A nanobody against a Bacteroidales pyrophosphokinase

The target was 2-amino-4-hydroxy-6-hydroxymethyldihydropteridine pyrophosphokinase from Bacteroidales, an enzyme of folate biosynthesis. The site lay across two helical stretches and their neighboring loops, and mixed charged side chains with hydrophobic ones.

Target sequence: MSGRNKFTDMPQPNILIIGMGSNHNAAANLEMARQELKKRYPQTVFSNVRDTEPVGFKRNTALFTNQLALLKTEDDIPAVRSFLKSLEQLAQRTAADKANEIVRLDLDILQANETIIKKEELQRSYYQDALSELPRF

The starting binder was a nanobody of 118 residues: QVQLVESGGGLVQPGGSLRLSCVDSRSSVSDSLLNWYRQAPGKERELVAALTLSGGLVYADSVKGRFTISRDNAKNTVYLQMRDLKPEDTAVYYCNLISIYSTEPAPWGQGTQVTVSS

Predicted structure:
């Protein structure tokens, strides 16, 4: 042992960029998500919200409200993904939502550490603007 | 090892009441996102009720005003009080706790059967 407990004995924290989006009851859904993320991951930092036109939607013209969250956690990625999915369920999505192009709450891991997971989404201008508001990795 | 156990289900007539209980030997209910789901035959598991980390209450539209989620921190137990039960409430009910200290997805218990029939 090298005399410190951080060499390979402890996992390095994951630094995640989470894309947060909603086009239905967005203020309430995003506020719930922020509160739960902050309770679970107290070091989370959020960008400002931005309203944008929908991309690729044909049946619903409602604006999206988008936001980024920067998470630091010792959770592995599957655990974070599971928690994000549980938050999406709290927004009470229904089977009809997809056909009606209603997105009550969409929480996506866009980047994990140095790995960009959703490159096309992350490169959208509103996310690039939001990313400039967050601390660097 | 037995980790999470749901109980309190049974056969009940329409309009009746049941209280479901959930005990988890490994997780503190005071530090967990608390969920009740149900799954009827041939259907997907759906969220019924939740008590969030921030203390918020969430209910499916189909059960609002009839079901109440609660917890007892001293007994480390989660409850679902069900009133005015209807045949469409027939399902296996599952408790799910997501602890703020867990680094792994929460396991599912075996569930407890609720049958509403005359």
């Amino acid at each position: 042992m090298s005399g410190r407990n951080k060499f390979t004995d402890m996992p390095q924290p994951n630094i995640l960029i989470i894309g947060m989006g909603s086009n239905h009851n967005a203020a309430a859904n995003l506020e719930m998500a922020r509160q739960e993320l902050k309770k679970r991951y107290p070091q989370t930092v959020f960008s400002n919200v931005r309203d944008t036109e929908p991309v690729g939607f044909k049946r619903n013209t409602a604006l999206f409200t988008n936001q980024l969250a920067l998470l630091k956690t010792e959770d592995d990625i599957p655990a974070v993904r599971s928690f994000l999915k549980s938050l999406e369920q709290l927004a009470q999505r229904t089977a009809a939502d997809k056909a009606n192009e209603i997105v009550r709450l969409d929480l996506d891991i866009l980047q994990a550490n140095e790995t960009i997971i959703k490159k096309e989404e992350l490169q959208r201008s509103y996310y690039q603007d939001a990313l400039s508001e967050l601390p660097r990795f | 090892q037995v980790q999470l156990v749901e109980s309190g289900g049974g056969l009940v007539q329409p309009g009746g009441s049941l209280r479901l209980s959930c005990v988890d030997s490994r997780s503190s209910v005071s530090d967990s996102l608390l969920n009740w789901y149900r799954q009827a035959p041939g259907k997907e598991r759906e969220l019924v009720a939740a008590l969030t980390l921030s203390g918020g209450l969430v209910y499916a539209d189909s059960v609002k005003g009839r079901f109440t989620i609660s917890r007892d921190n001293a007994k480390n137990t989660v409850y679902l009080q069900m009133r005015d039960l209807k045949p469409e409430d027939t399902a296996v009910y599952y408790c799910n706790l997501i602890s703020i200290y867990s680094t792994e997805p929460a396991p599912w218990g075996q569930g407890t059967q609720v049958t509403v029939s005359s």

Numbering is sequential along each chain and follows no antibody scheme. All structures and binding effects described here came from computation, and none was measured.

One target helix presented E36, K39 and R40, and the other S82, F83 and L90. In the starting model, the binder's CDR2 gathered around target E36, hydrogen-bonding to it through T52, L53 and S54, while the L53 side chain lay against target K39, R40 and F83. Binder L47 and V58 covered target L90, and binder Y59 made a backbone hydrogen bond with target Q92. In CDR3, I100 and S102 made backbone hydrogen bonds with target R40, and T103 and P105 rested on target D75 and S82, respectively. Each variant was compared with the reference, meaning the best design up to that point.

E104K, in CDR3, had a positive predicted effect, and the variant became the reference. The glutamate had only grazed target A79. The lysine grazed target D76 as well, while binder T103 lost its packing against target D75. Such light contacts hardly explain the gain, but the target loop here runs E74, D75, D76, so replacing a negative charge with a positive one plausibly eased repulsion.

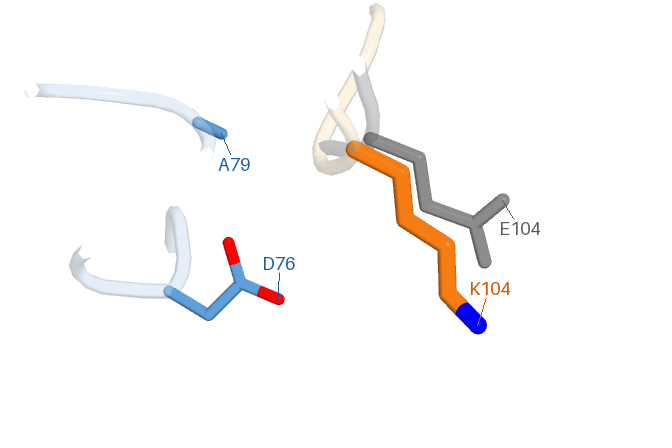
Binder E104K beside target D76 and A79, with the old side chain in gray, the new one in orange and target residues in blue. Dashes in these pictures mark polar contacts in a single prediction; the text counts only contacts that most of the models share.

L53N/S54H/I100W/S102N, spanning CDR2 and CDR3, was computed to be strongly unfavorable and was dropped. The original residues had supplied hydrogen bonds to target E36 and R40, along with packing on K39, R40 and F83. The variant could not be placed reliably on the target, so there were no new contacts to inspect. A polar amide at binder position 53 or a bulky indole at 100 could have disturbed that packing, but no single substitution can be blamed.

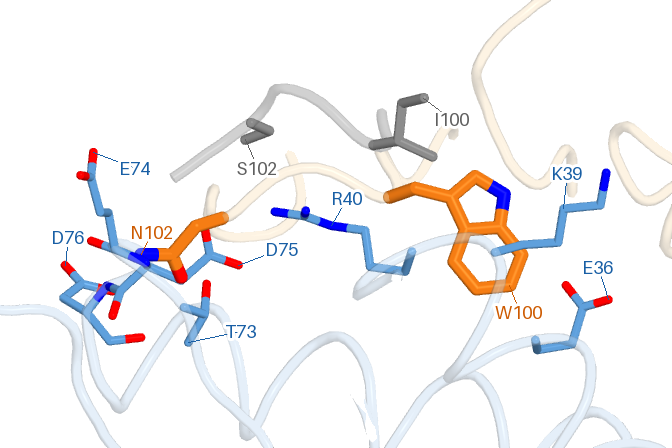
Binder I100W and S102N, superimposed on the reference pose, with target E36, K39, R40 and T73 to D76.

With S54T/G55E/G56R/P105E the modelled interface improved, and all four substitutions were carried forward. In CDR2, T54 kept the serine's hydrogen bonds to target E36 and added packing against Q35, E36 and K39, as suits a residue that retains the hydroxyl and adds a methyl group. Neither glycine had made a lasting contact. Binder E55 still made none, but R56 lay along target M32 and hydrogen-bonded to Q35. In CDR3, E105 kept the proline's contacts with target P78 and S82 but lost A79. Elsewhere, binder L47, T52 and T103 gained packing on target Q89, L90 and D75, respectively. The wider CDR2 footprint is a reasonable explanation, although the substitutions were not tested separately.

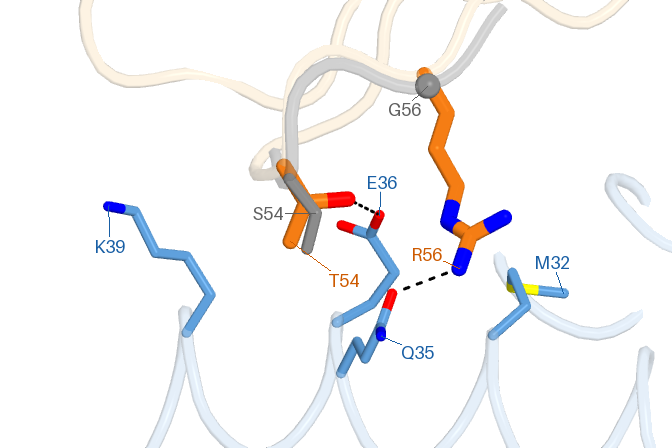
Binder S54T and G56R with target M32, Q35, E36 and K39.

T52S/L53I, in CDR2, was expected to hurt binding greatly, and the reference stood. Serine kept the hydrogen bond to target E36 and the contact with L90, but no longer packed against E36. Isoleucine touched the same target residues as leucine had. Binder L47 lost target L90, while binder L33 gained target S86. These modest shifts do not readily explain so large a penalty, though the region may be sensitive to exact side-chain shape.

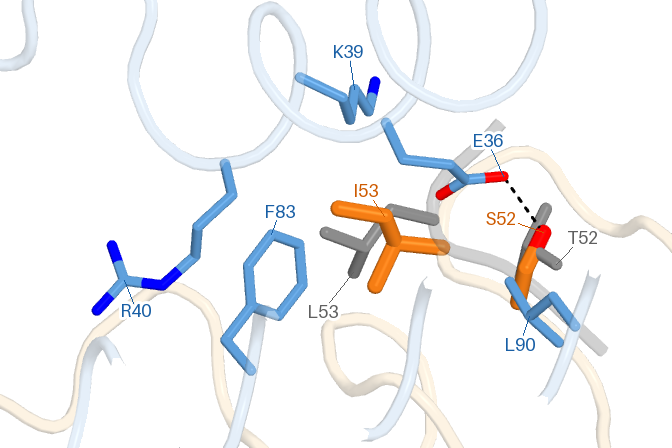
Binder T52S and L53I with target E36, K39, R40, F83 and L90.

The L53A/E105W variant was much less likely to bind, by the model, and was set aside. It gave no dependable bound structure. Alanine would remove most of the CDR2 side chain that had lain against target K39, R40 and F83, and tryptophan would put a large ring where the CDR3 glutamate had met target P78 and S82. Lost packing, crowding or both could have been responsible.

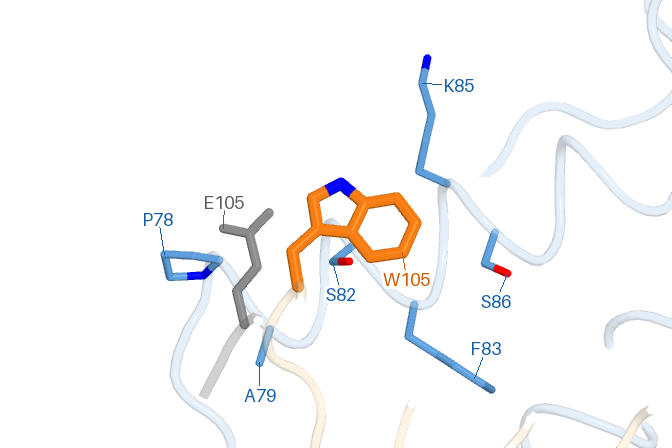
Binder E105W, overlaid on the reference pose, with target P78, A79, S82, F83, K85 and S86.

For L33R, in CDR1, the predicted effect was strongly negative, so leucine stayed. It had packed against target F83, and with arginine the model found no convincing placement for the nanobody. Because this substitution came alone, the penalty belongs to it. A long, charged side chain probably could not be accommodated where a compact hydrophobic one had covered the aromatic ring.

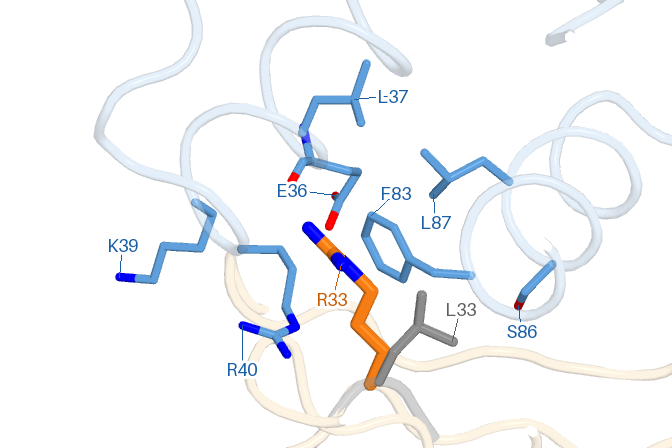
Binder L33R, placed on the reference pose, among target E36, L37, K39, R40, F83, S86 and L87.

T52K, in CDR2, was computed to be highly unfavorable and was not kept. Threonine had hydrogen-bonded to target E36 while packing against both E36 and L90, whereas the variant had no well-defined binding mode. Lysine might seem a natural partner for a glutamate, but its amine sits at the end of a long chain. The likely lesson is that complementary charge could not replace the close fit of a short, hydroxyl-bearing residue.

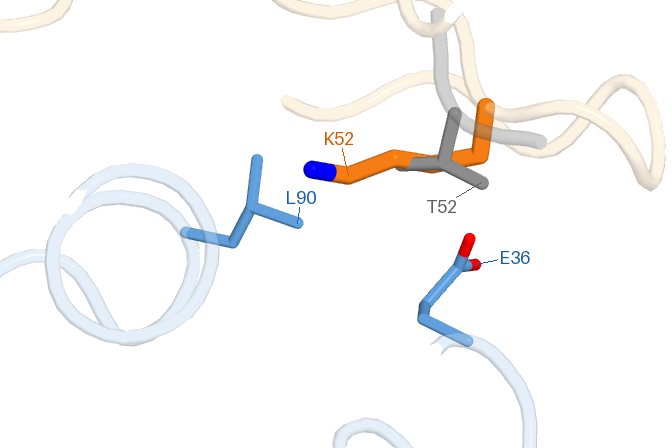
Binder T52K, superimposed on the reference pose, with target E36 and L90.

N35S/I98L was expected to help binding, and this variant became the reference. In CDR1, N35 had hydrogen-bonded to target S86, and the shorter serine made no persistent target contact. In CDR3, L98 packed against target F83 as the isoleucine had. The contacts therefore do not explain the gain. Leucine's different branching may have suited the ring better, but the safer conclusion is that the hydrogen bond to target S86 was dispensable in this combination.

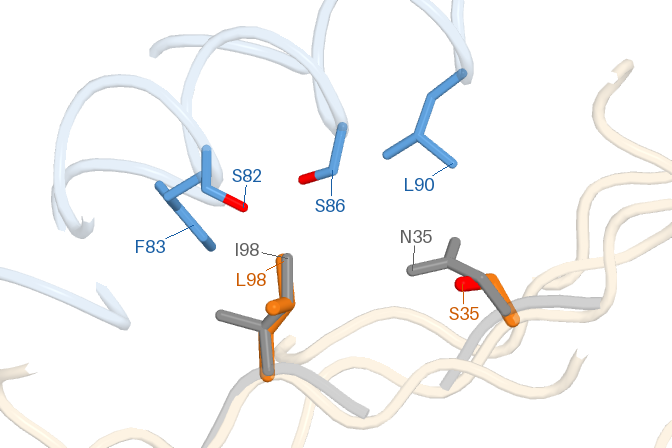
Binder N35S and I98L with target S82, F83, S86 and L90.

The modelled interface deteriorated sharply with A50D/L53F/S99K/S102A, which was discarded. In the reference, binder A50 and S99 had only brushed target L90 and R40, respectively, while L53 had packed on target K39, R40 and F83 and S102 had made a backbone hydrogen bond with R40. No trustworthy complex emerged for the variant. An acid beside target L90, a lysine near the positive target R40 and a larger ring at binder position 53 were all possible liabilities.

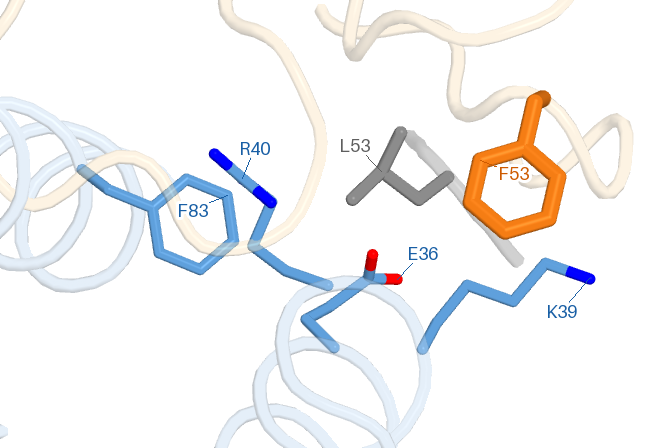
Binder L53F, overlaid on the reference pose, with target E36, K39, R40 and F83.

Y59G/K104L had a negative predicted effect and left the reference unchanged. In CDR2, glycine lost the tyrosine's backbone hydrogen bond to target Q92, and neighboring binder V58 also stopped packing on Q92, perhaps because the strand became more flexible. In CDR3, K104 had by this stage formed a salt bridge with target D76. Leucine still touched the aspartate but could not pair with its charge. Either loss could have contributed.

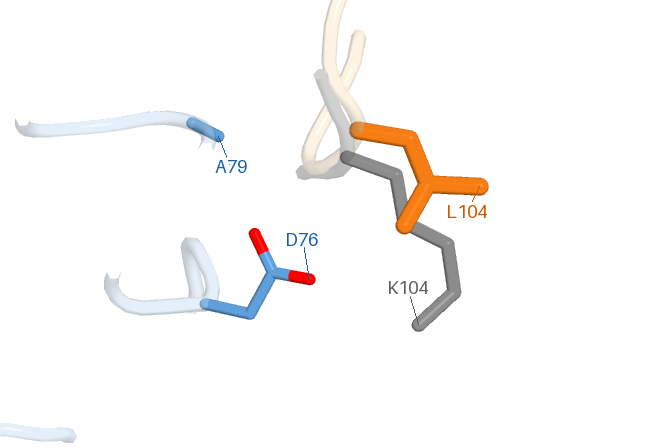
Binder K104L with target D76 and A79.

T54F/T103L made the nanobody far less likely to bind, by the model, and both threonines were retained. Binder T54 had fitted against target Q35, E36 and K39 and hydrogen-bonded to E36. Binder T103 had packed on target E74 and D75, with a hydrogen bond between its backbone and that of target D76. The variant's position on the target was uncertain. Both replacements traded a small hydroxyl-bearing side chain for a larger hydrophobic one, probably a poor match for these polar surroundings.

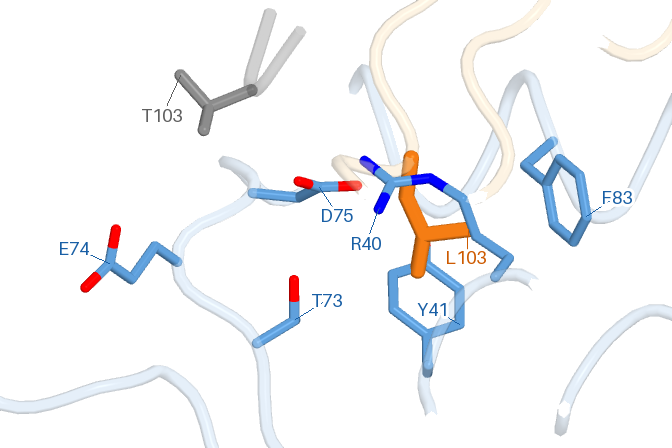
Binder T103L, placed on the reference pose, with target R40, Y41, T73, E74, D75 and F83.

The CDR3 variant S99D/I100L/K104R/E105D was computed to be unfavorable and was not adopted. Binder position 99 still only skimmed target R40. Binder L100 preserved the contacts with R40 and added a backbone hydrogen bond to target K6, and binder D105 stayed on target P78 while exchanging packing on S82 for a hydrogen bond. Binder R104, however, made only glancing contact with target D76 and A79. The lost salt bridge is the most visible candidate for the decline, and it suggests that keeping a charge need not keep its geometry.

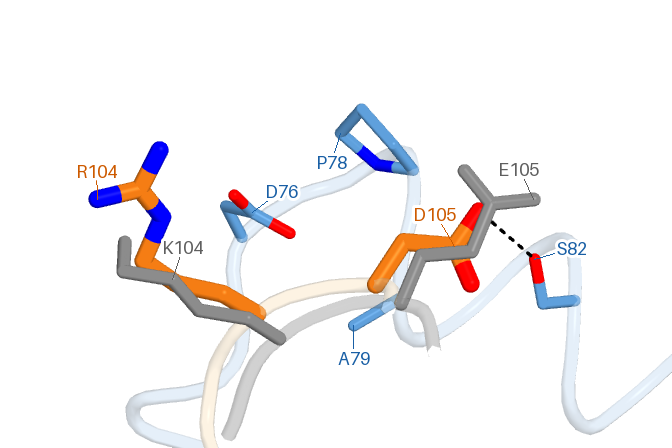
Binder K104R and E105D with target D76, P78, A79 and S82.

L53V, in CDR2, was expected to hurt binding severely, and leucine was kept. Valine still reached target K39 but lost the packing on R40 and F83 and the backbone hydrogen bond to E36. The effect spread to its neighbors, as binder T52 came off target L90 and binder T54 lost its own backbone hydrogen bond to target E36. With position 53 changed in isolation, the inference is that leucine's particular length and shape seated the whole CDR2 turn against the helices.

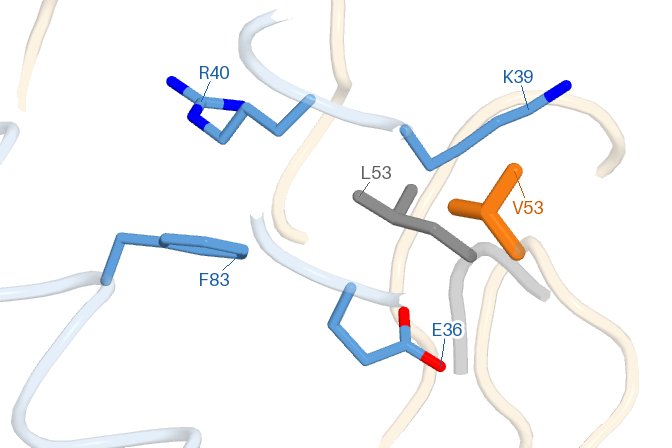
Binder L53V with target E36, K39, R40 and F83.

With L53G/L98P the modelled interface deteriorated greatly, and the reference remained. Glycine kept only faint contact with target E36 and K39, and proline made no stable contact, so both leucines' packing on target F83 was gone. Binder T52, S102 and T103 also lost interactions with target L90, R40 and E74, respectively. A new salt bridge between binder D31 and target K39 evidently did not compensate.

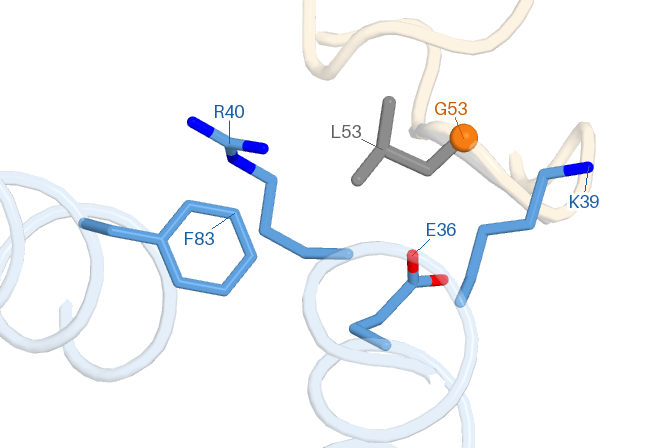
Binder L53G with target E36, K39, R40 and F83.

The predicted effect of T52H/I100D was strongly negative, and neither substitution was carried forward. The model settled on no reliable arrangement of the two proteins. Histidine may have been too bulky for the place where the CDR2 threonine had met target E36 and L90. In CDR3, aspartate could in principle have paired with target R40, but it lacked the hydrophobic surface that isoleucine had laid against that residue.

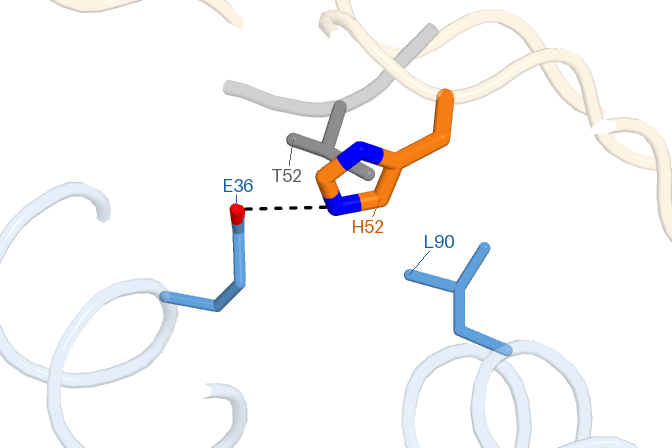
Binder T52H with target E36 and L90.

V58L/I100W/T103N/K104Y was computed to be very unfavorable and was rejected. Binder V58 had packed on target L90 and Q92, I100 on target R40, and T103 and K104 had engaged the target's acidic loop from E74 to D76. Without a credible bound structure, the cause remained unresolved. Tyrosine could not have kept the salt bridge to target D76, and the added bulk elsewhere may have compounded that loss.

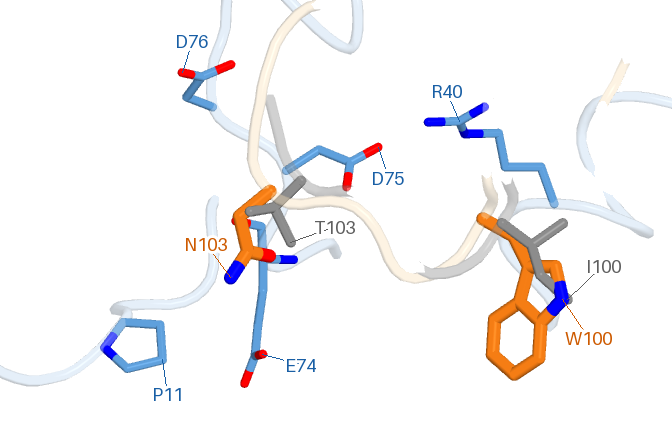
Binder I100W and T103N with target P11, R40, E74, D75 and D76.

The best design overall carried N35S/S54T/G55E/G56R/I98L/E104K/P105E. By the model it was far more likely to bind than the starting nanobody, and its interface was predicted with confidence.

Final sequence: QVQLVESGGGLVQPGGSLRLSCVDSRSSVSDSLLSWYRQAPGKERELVAALTLTERLVYADSVKGRFTISRDNAKNTVYLQMRDLKPEDTAVYYCNLLSIYSTKEAPWGQGTQVTVSS

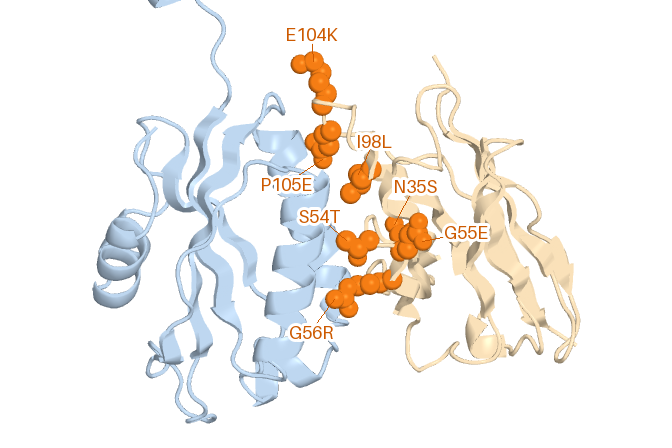
The whole final complex, with the target in pale blue, the binder in pale orange and side chains that differ from the start as orange spheres.

The predictions favored a binder whose CDR2 fitted closely around target E36, with short, hydroxyl-bearing threonines at positions 52 and 54 and a leucine at 53 reaching target K39, R40 and F83. Every variant that replaced that leucine fared far worse, although only valine was tested alone. Hydrophobic side chains completed the center, with binder L33 and L98 on target F83 and binder L47 and V58 on target L90. At the edges, the favored design placed R56 against target M32 and Q35, Y37 against target Q89, Y59 at target Q92 and E105 against target P78 and S82. Its CDR3 held target R40 through I100 and S102, and met the acidic loop with a small polar T103 and a lysine at 104 paired with target D76.

The predictions argued against shortening binder L53, putting arginine at 33 or putting lysine at 52. Less directly, because the substitutions came in groups, they also disfavored large rings at binder positions 52 to 54 and 100, glycine at 59, and giving up the lysine at 104. Complementary charge appeared useful beside the acidic loop, whereas at the center of the site side-chain size and shape seemed to matter more.